User: Which surface does this nanobody cover on its target, a DUF469 domain-containing protein from Gammaproteobacteria?

Target: MISNNNLDSIGGMEFATFKLKEGVTEAKLVELSTQLEAEFLSQQEELALHFLVRGADGVYANVAIASSQEKAEEYCQQWLSNRVALEYLELLEQETVNMTFWTRIS

Starting nanobody: EVQLVESGGGLVKPGGSLRLSCAASGFDFDKYPMAWFRQAPGKEREFVSAIGRDDRTAYARSVKGRFTISRDNAKNSLYLQMNSLRAEDTAVYYCAASKRGSSLRIYLGAEYWGQGTLVTVSS

Structure prediction before any mutation:
């Protein structure tokens, strides 16, 4: 593993794949994700990293790295209490969302 | 067969309180997240509150601090205590459940819905 960060802050991961609703652009998704990071995710003290990735066939993933799997799950649940997070969720084709949570083992 | 039946709706004055109940059957109640949604006339259904299988709760910003979600696993019942009610809280309130994971998943698409109970806040 290669890291320039404190490894104690990298213990768990949320990995959620999805497609966007028809007519929703990648630019809009990135816009809301940036706003969410600034207004909400930055306040989650044990959240080390958050980013979006693009895959094949219109699939995207939201990636969040936290101090533990439990913290990643806790932070994900807190989305329901944030207006920007709810706007972000409205961009997603709901039937395509697959959320998984992981513990770092190395 | 999963069934969700809401009750406790009614007419209440602004500033008043009301407690909604949702009787659930047909699934292992304590193993799955549940939520409340509401729909005002002419508006889309909106999220109100959720409770996960670990009893962690979430609230829409518009109701946080005024509403409390809870459940009684022995009675297979979900509750919503609504305090400091406002005219904008007028809506049909729906109980929702999903066998498919977290309370965030239920927000994205609940599999089971009740028929709703009407709450009217009017002077």
């Amino acid at each position: 593993m290669i890291s320039n960060n404190n490894l104690d802050s990298i213990g768990g991961m949320e990995f959620a794949t999805f497609k966007l609703k028809e007519g929703v652009t990648e630019a809009k998704l990135v816009e809301l994700s940036t706003q969410l990071e600034a207004e909400f995710l930055s306040q989650q003290e044990e959240l080390a990293l958050h980013f979006l990735v693009r895959g094949a066939d219109g699939v995207y993933a939201n990636v969040a790295i936290a101090s533990s799997q439990e913290k990643a799950e806790e932070y994900c649940q807190q989305w329901l209490s944030n207006r920007v997070a709810l706007e972000y969720l409205e961009l997603l084709e709901q039937e395509t969302v697959n959320m998984t949570f992981w513990t770092r083992i190395s | 067969e999963v069934q969700l039946v809401e009750s406790g709706g009614g007419l209440v004055k602004p500033g008043g309180s009301l407690r909604l109940s949702c009787a659930a059957s047909g699934f292992d109640f304590d193993k799955y997240p549940m939520a409340w949604f509401r729909q005002a006339p002419g508006k889309e259904r909106e999220f109100v509150s959720a409770i996960g299988r670990d009893d962690r709760t979430a609230y829409a910003r518009s109701v946080k601090g005024r509403f409390t979600i809870s459940r009684d696993n022995a009675k297979n019942s979900l509750y919503l205590q609504m305090n400091s009610l406002r005219a904008e809280d007028t809506a049909v309130y729906y109980c929702a459940a999903s066998k498919r994971g977290s309370s965030l998943r239920i927000y994205l698409g609940a599999e089971y819905w009740g028929q709703g109970t009407l709450v009217t806040v009017s002077s």

Reply: It covers a mostly helical face. The binder's CDR2 meets target Glu70, Glu74, Gln77 and Ser81, while CDR3 lies over a hydrophobic patch around target Leu80, Leu89, Val97 and Met99. Numbering is sequential along each chain, not an antibody scheme. All structures and binding changes here are computed, with no measurement to confirm them.

User: The starting design is the incumbent, the best so far. What does the binder substitution L104V do?

Reply: Leu104 in CDR3 rests against target Cys76, Leu80, Leu89 and Met99. The candidate ranks higher and becomes the incumbent. Valine keeps those partners, and binder Ser102 now meets target Phe101, so the shorter side chain may let the loop settle better.

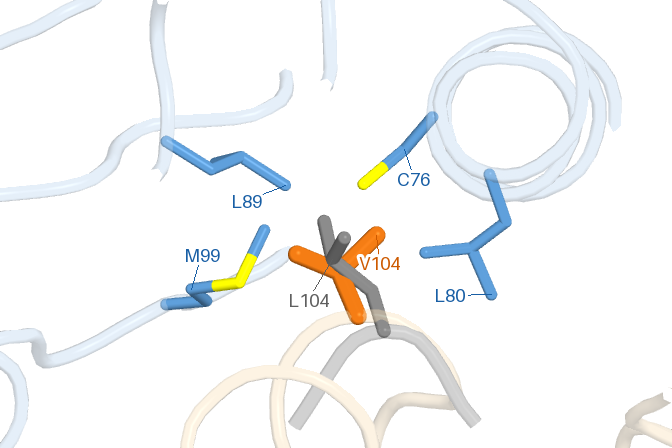
L104V, with the old side chain gray, the new one orange, and target Cys76, Leu80, Leu89 and Met99 blue. Throughout, dashed lines are the polar contacts of just the one model drawn; the text follows the consensus of the predictions, so the two can differ.

User: What about Y59F/L108I?

Reply: The backbone of Tyr59 in CDR2 hydrogen-bonds to target Ser81, and Leu108 in CDR3 contacts target Leu89 and Val97. The pair is predicted to impair binding greatly. Ile108 keeps its neighbours and adds target Gln94, but Phe59 only grazes Ser81, and binder Arg56 loses its backbone bond to target Gln77. CDR2 may shift, though either substitution could be responsible.

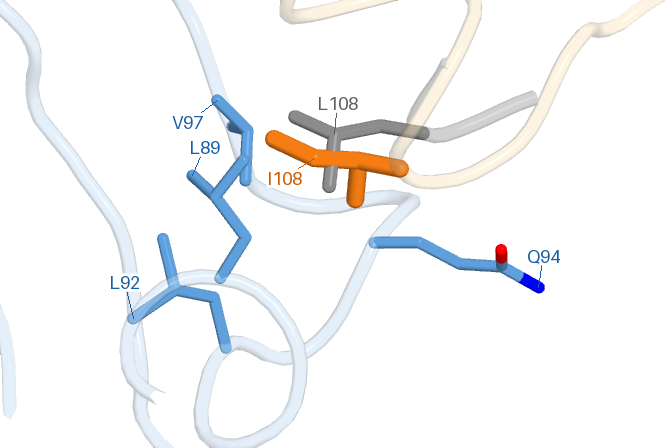
L108I beside target Leu89, Leu92, Gln94 and Val97.

User: And G52S/S103G?

Reply: Gly52 in CDR2 brushes target Gln77, and Ser103 in CDR3 sits against it. This candidate ranks far lower, with no reliable bound arrangement. A new side chain at 52 might crowd Gln77, or glycine might loosen CDR3.

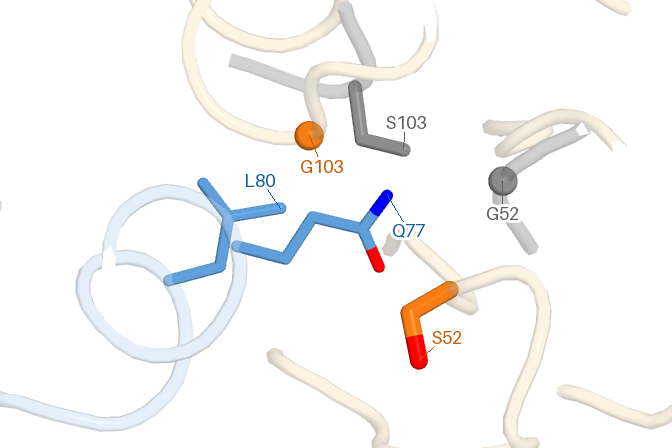
G52S/S103G with target Gln77 and Leu80.

User: How does A50L/S103R fare?

Reply: Ala50 in CDR2 lightly touches target Gln77 and Leu80, and Ser103 also meets Gln77. Binding is predicted to be severely impaired. The binder cannot be placed with confidence, perhaps because the larger side chains lack room around Gln77.

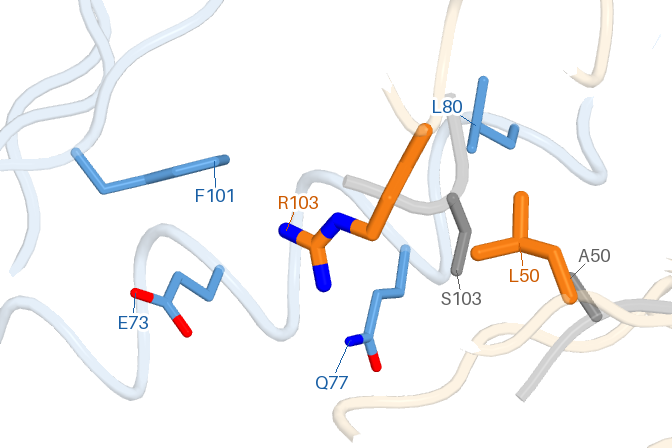
A50L/S103R with target Glu73, Gln77, Leu80 and Phe101.

User: What happens with Y59T/L108S?

Reply: Tyr59 bonds through its backbone to target Ser81, while Leu108 covers target Leu89 and Val97. The candidate ranks much lower, and its position on the target is uncertain. Small, polar serine would plausibly cover that hydrophobic patch poorly, though threonine may contribute too.

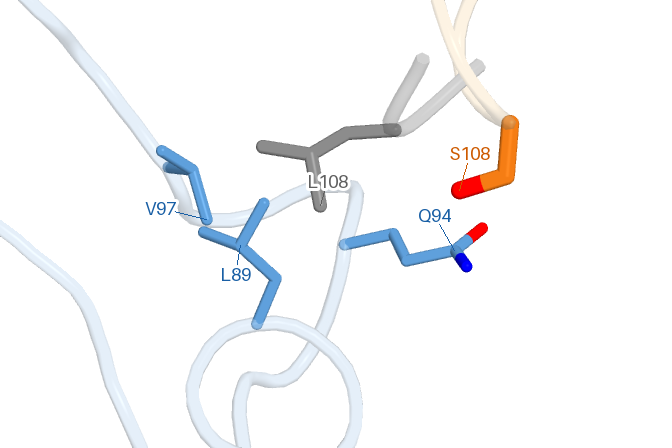
L108S overlaid on the incumbent's pose, near target Leu89, Gln94 and Val97.

User: What about I51V/S103R?

Reply: Ile51 in CDR2 just reaches target Gln77, which Ser103 contacts more fully. This pair ranks far lower and yields no dependable complex. Arginine at 103 recurs here beside a conservative substitution, which casts suspicion on its bulk without isolating it.

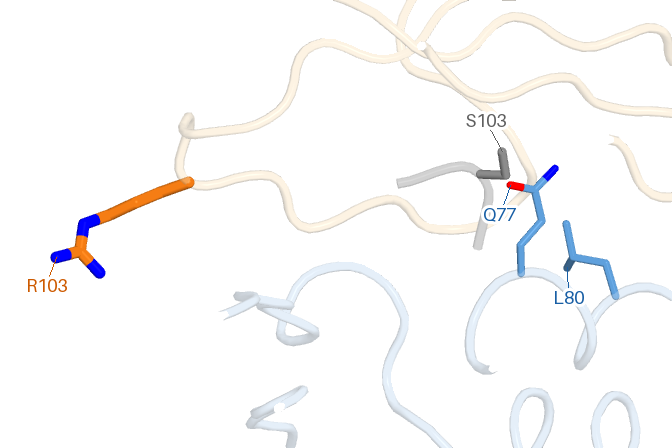
S103R overlaid on the incumbent's pose, near target Gln77 and Leu80.

User: And Y59N/S103F?

Reply: These replace the binder's partners for target Ser81 and Gln77, respectively. Together they are predicted to impair binding sharply, leaving the new contacts unresolved. A phenyl ring may be too large for the serine's place, and losing Tyr59 may also matter.

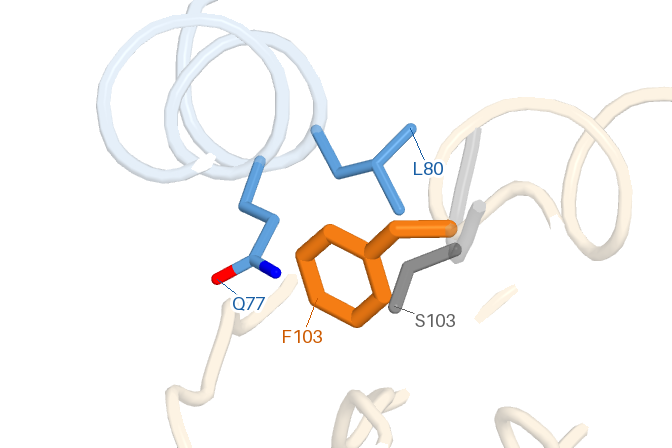
S103F beside target Gln77 and Leu80.

User: How does V104P/L108F compare?

Reply: Val104 nestles among target Cys76, Leu80, Leu89 and Met99, and Leu108 meets target Leu89 and Val97. The candidate ranks far lower, without a trustworthy placement. Proline could distort the CDR3 backbone, or phenylalanine could overfill its site.

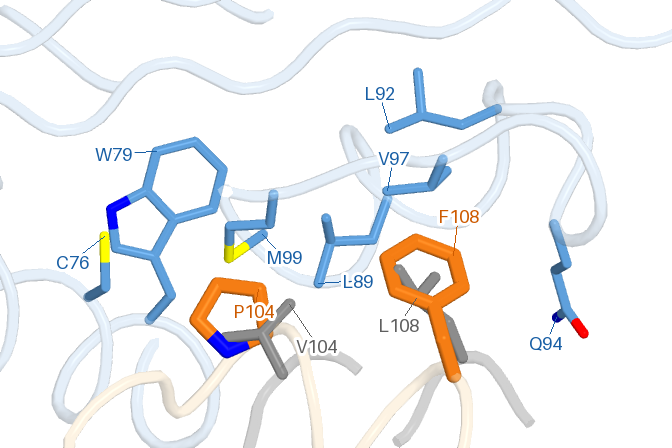
V104P/L108F with target Cys76, Trp79, Leu89, Val97 and Met99.

User: What does A50T/V104L do?

Reply: Ala50 skims target Gln77 and Leu80, while Val104 occupies the hydrophobic patch. This one ranks lower. Thr50 remains a marginal contact, and Leu104 adds target Trp79 to valine's partners. The result agrees with the earlier preference for valine, suggesting that touching more residues need not mean fitting better.

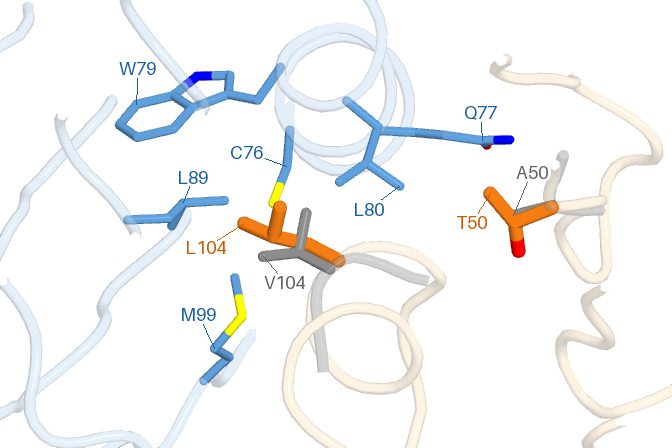
A50T/V104L with target Cys76, Gln77, Trp79, Leu80, Leu89 and Met99.

User: And I51H/L108Y?

Reply: Ile51 grazes target Gln77, and Leu108 lies on target Leu89 and Val97. The substitutions are predicted to impair binding. Tyr108 keeps those contacts, reaches target Gln94 and hydrogen-bonds to the Leu89 backbone. However, His51 makes no lasting contact, and binder Arg56 loses its backbone bond to Gln77, so losses in CDR2 may outweigh the gains.

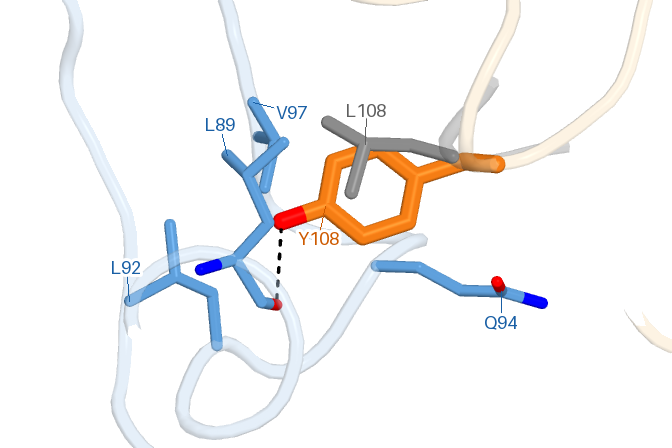
L108Y among target Leu89, Leu92, Gln94 and Val97.

User: What about S102L alone?

Reply: Ser102 in CDR3 touches target Phe101. Leucine there ranks far lower, and no convincing complex emerges. Although a hydrophobic side chain seems a natural partner for phenylalanine, this loop position apparently needs something small or polar.

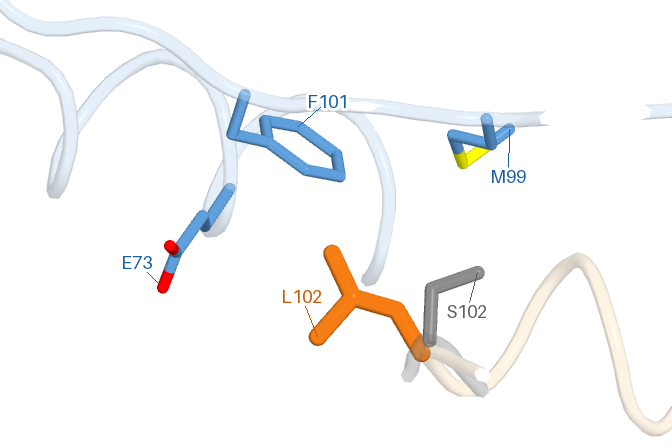
S102L with target Glu73, Met99 and Phe101.

User: How does G52N/R56D fare?

Reply: Gly52 has only a glancing contact with target Gln77. Arg56, also in CDR2, leans on target Glu74 and bonds through its backbone to Gln77. The pair is predicted to improve binding and joins L104V in the incumbent.

Asp56 keeps those interactions, and binder Asn52, Asp56 and Ala58 now all press against Gln77, which also gains a hydrogen bond from the binder's Ala50 backbone. This closer enclosure probably outweighs placing a negative charge near Glu74, but neither substitution can be credited alone.

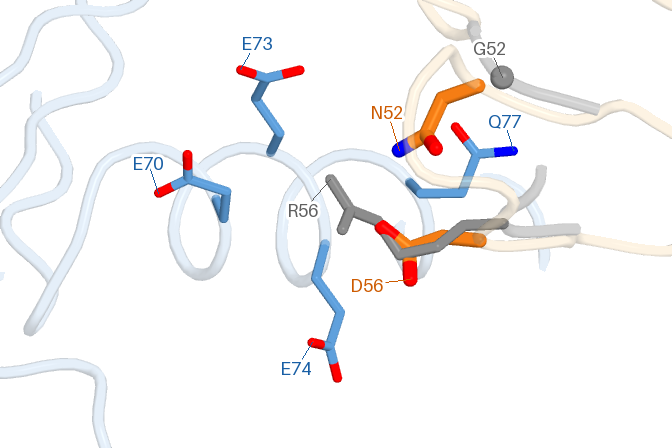
G52N/R56D with target Glu70, Glu73, Glu74 and Gln77.

User: What does A58L/L108V do to this incumbent?

Reply: Ala58 in CDR2 contacts target Gln77 and Leu80. Leu108 now touches target Gln94 and Val97, with its backbone bonded to Gln94. The candidate ranks much lower and has no well-defined bound position. Leucine may crowd the Gln77 site, or valine may fall short of its partners.

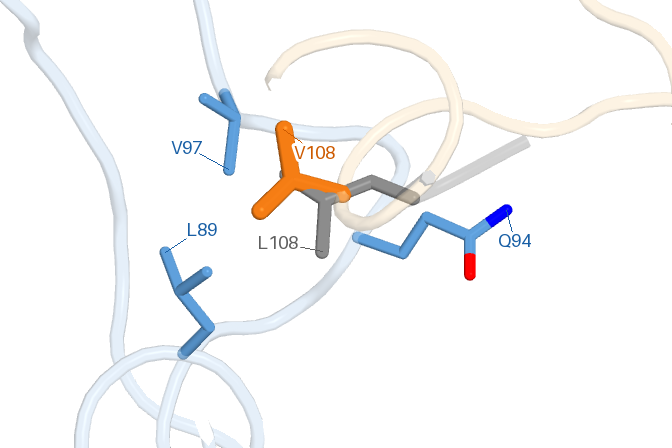
L108V beside target Leu89, Gln94 and Val97.

User: And I106V?

Reply: Ile106 in CDR3 has no consistent contact with the target. Shortening it is predicted to impair binding. Valine makes none either, yet binder Asn52 and Asp56 lose their packing against target Gln77, and Asp56 against target Glu74. Direct contacts don't explain this; Ile106 may support the loops from within.

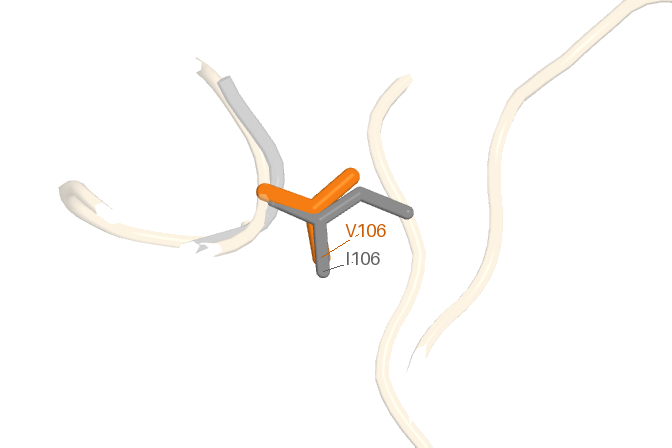
I106V, with no target residue near enough to draw.

User: What about V104I/E111D?

Reply: Val104 meets target Cys76, Leu80, Leu89 and Met99, whereas Glu111 in CDR3 has no regular target partner. The candidate ranks about level, so the incumbent stays. Ile104 adds target Trp79, and Asp111 remains out of steady contact. The patch seems to tolerate a slightly larger beta-branched side chain.

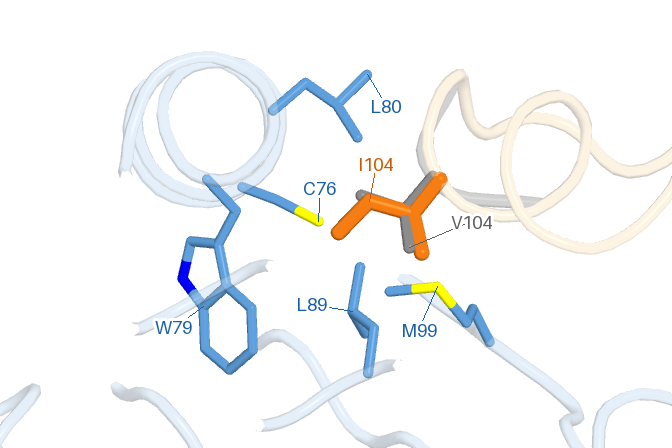
V104I among target Cys76, Trp79, Leu80, Leu89 and Met99.

User: How does D56R/L108A compare?

Reply: Asp56 lies against target Glu74 and Gln77, and Leu108 against target Gln94 and Val97. Predicted binding is heavily impaired, and the complex is too uncertain to read. Arginine should suit the acidic surroundings, so I suspect lost hydrophobic cover at 108, or a poor fit for arginine now that binder Asn52 is present.

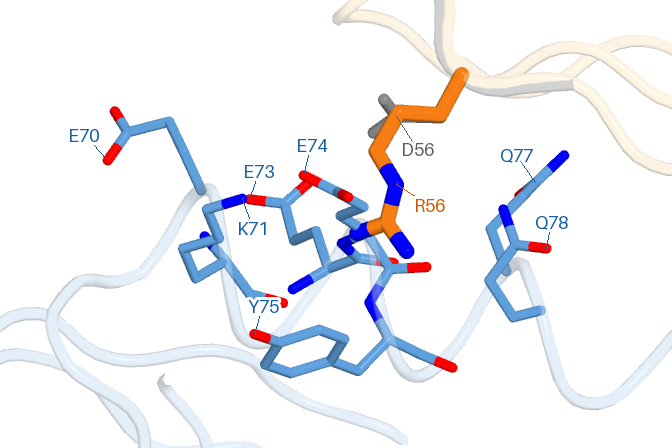
D56R overlaid on the incumbent's pose, near target Glu70, Glu73, Glu74 and Gln77.

User: And R100D/R105Y?

Reply: In CDR3, Arg100 hydrogen-bonds to the backbone of target Val97, and Arg105 to that of target Gln94. This candidate ranks far lower, with no credible placement. Aspartate cannot donate a side-chain hydrogen bond as arginine does, which may matter, although this pair cannot separate the effects.

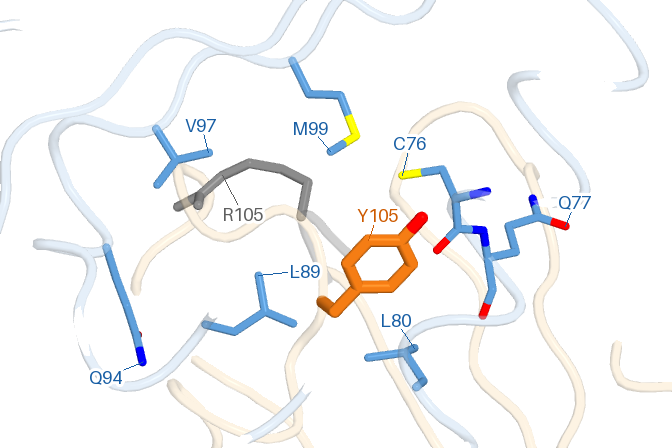
R105Y with target Leu80, Leu89, Gln94, Val97 and Met99.

User: What happens with R100K/V104A?

Reply: Arg100 holds the target's Val97 backbone, and Val104 fills the patch of target Cys76, Leu80, Leu89 and Met99. The pair is predicted to impair binding greatly. Lys100 loses the bond and merely brushes Met99, while Ala104 keeps only Met99. Both losses plausibly count, despite a new hydrogen bond from binder Tyr107 to target Glu90.

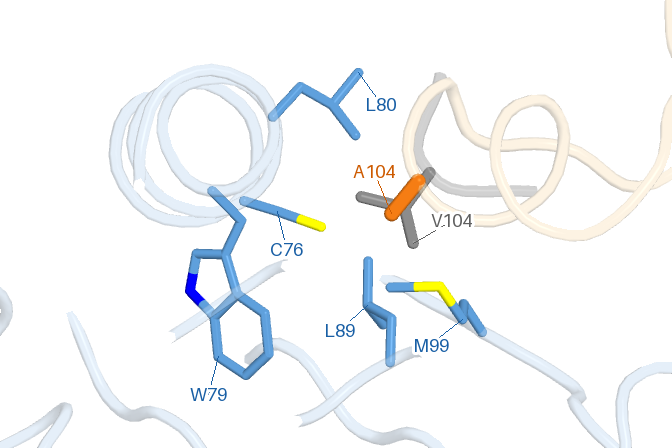
V104A with target Cys76, Trp79, Leu80, Leu89 and Met99.

User: What about D54R/R105Y?

Reply: Asp54 in CDR2 sits near the similarly charged target Glu73, and Arg105 bonds to the target's Gln94 backbone. The candidate ranks higher and becomes the incumbent.

Arg54 lies against target Glu70 and Glu73, probably easing repulsion. Tyr105 covers target Val97 and Met99 and hydrogen-bonds to the Met99 backbone. Binder Tyr107 gains a bond to target Glu90, while Val104 loses contact with target Cys76 and Leu80. Either substitution could drive the gain. Since Tyr105 is tolerated here, R100D looks the likelier problem in R100D/R105Y.

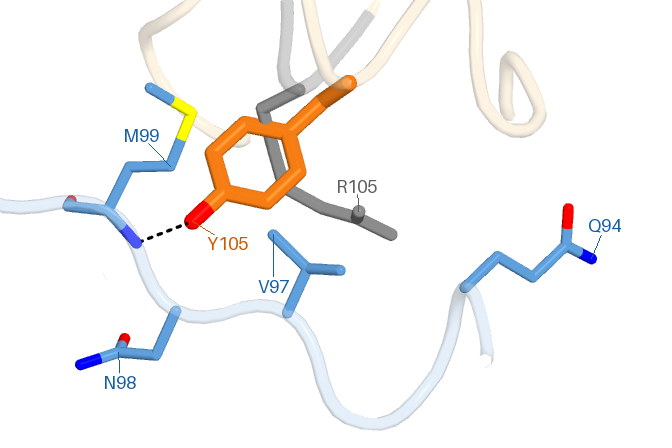
R105Y beside target Gln94, Val97, Asn98 and Met99.

User: Which design comes out best overall?

Reply: The one carrying G52N/D54R/R56D/L104V/R105Y. It ranks far higher than the start, and its interface is predicted with confidence.

Final nanobody: EVQLVESGGGLVKPGGSLRLSCAASGFDFDKYPMAWFRQAPGKEREFVSAINRRDDTAYARSVKGRFTISRDNAKNSLYLQMNSLRAEDTAVYYCAASKRGSSVYIYLGAEYWGQGTLVTVSS

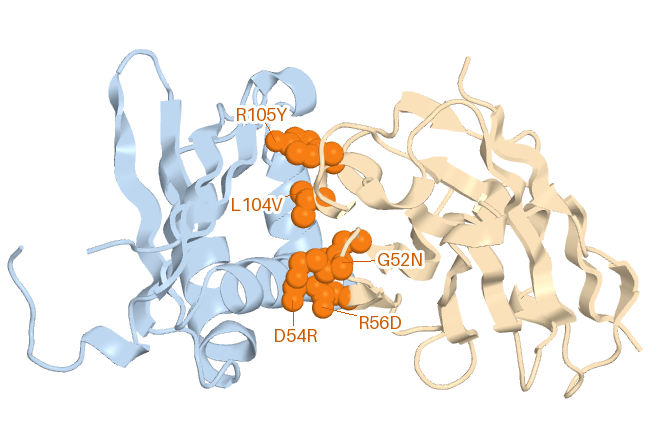
The final complex, with the target pale blue, the binder pale orange and the side chains that differ from the start as orange spheres.

User: What does this target want from a binder?

Reply: The predictions favor a close fit around target Gln77, built from compact binder residues: Ala50, Asn52, Asp56, Ala58 and Ser103. Hydrogen bonds from the CDR2 backbone to target Gln77, Gln78 and Ser81 accompany that fit. At the acidic end they favor positive charge in particular places, with binder Arg53 forming a salt bridge to target Glu73 and Arg54 alongside, while aspartate is accepted at 56.

Over the hydrophobic patch, they favor valine or isoleucine at binder position 104 and leucine at 108. Binder Tyr105 and Tyr107 combine aromatic cover with hydrogen bonds, framework Phe47 rests on target Leu80, and binder Arg100 holds the target's backbone.

They argue against leucine at binder position 102 and against shortening Ile106, even though it has no steady target contact. With less certainty, because those substitutions come in pairs, they also disfavor bulk at 50, 58 or 103, alanine or proline at 104, and replacing Tyr59, Arg100 or Leu108.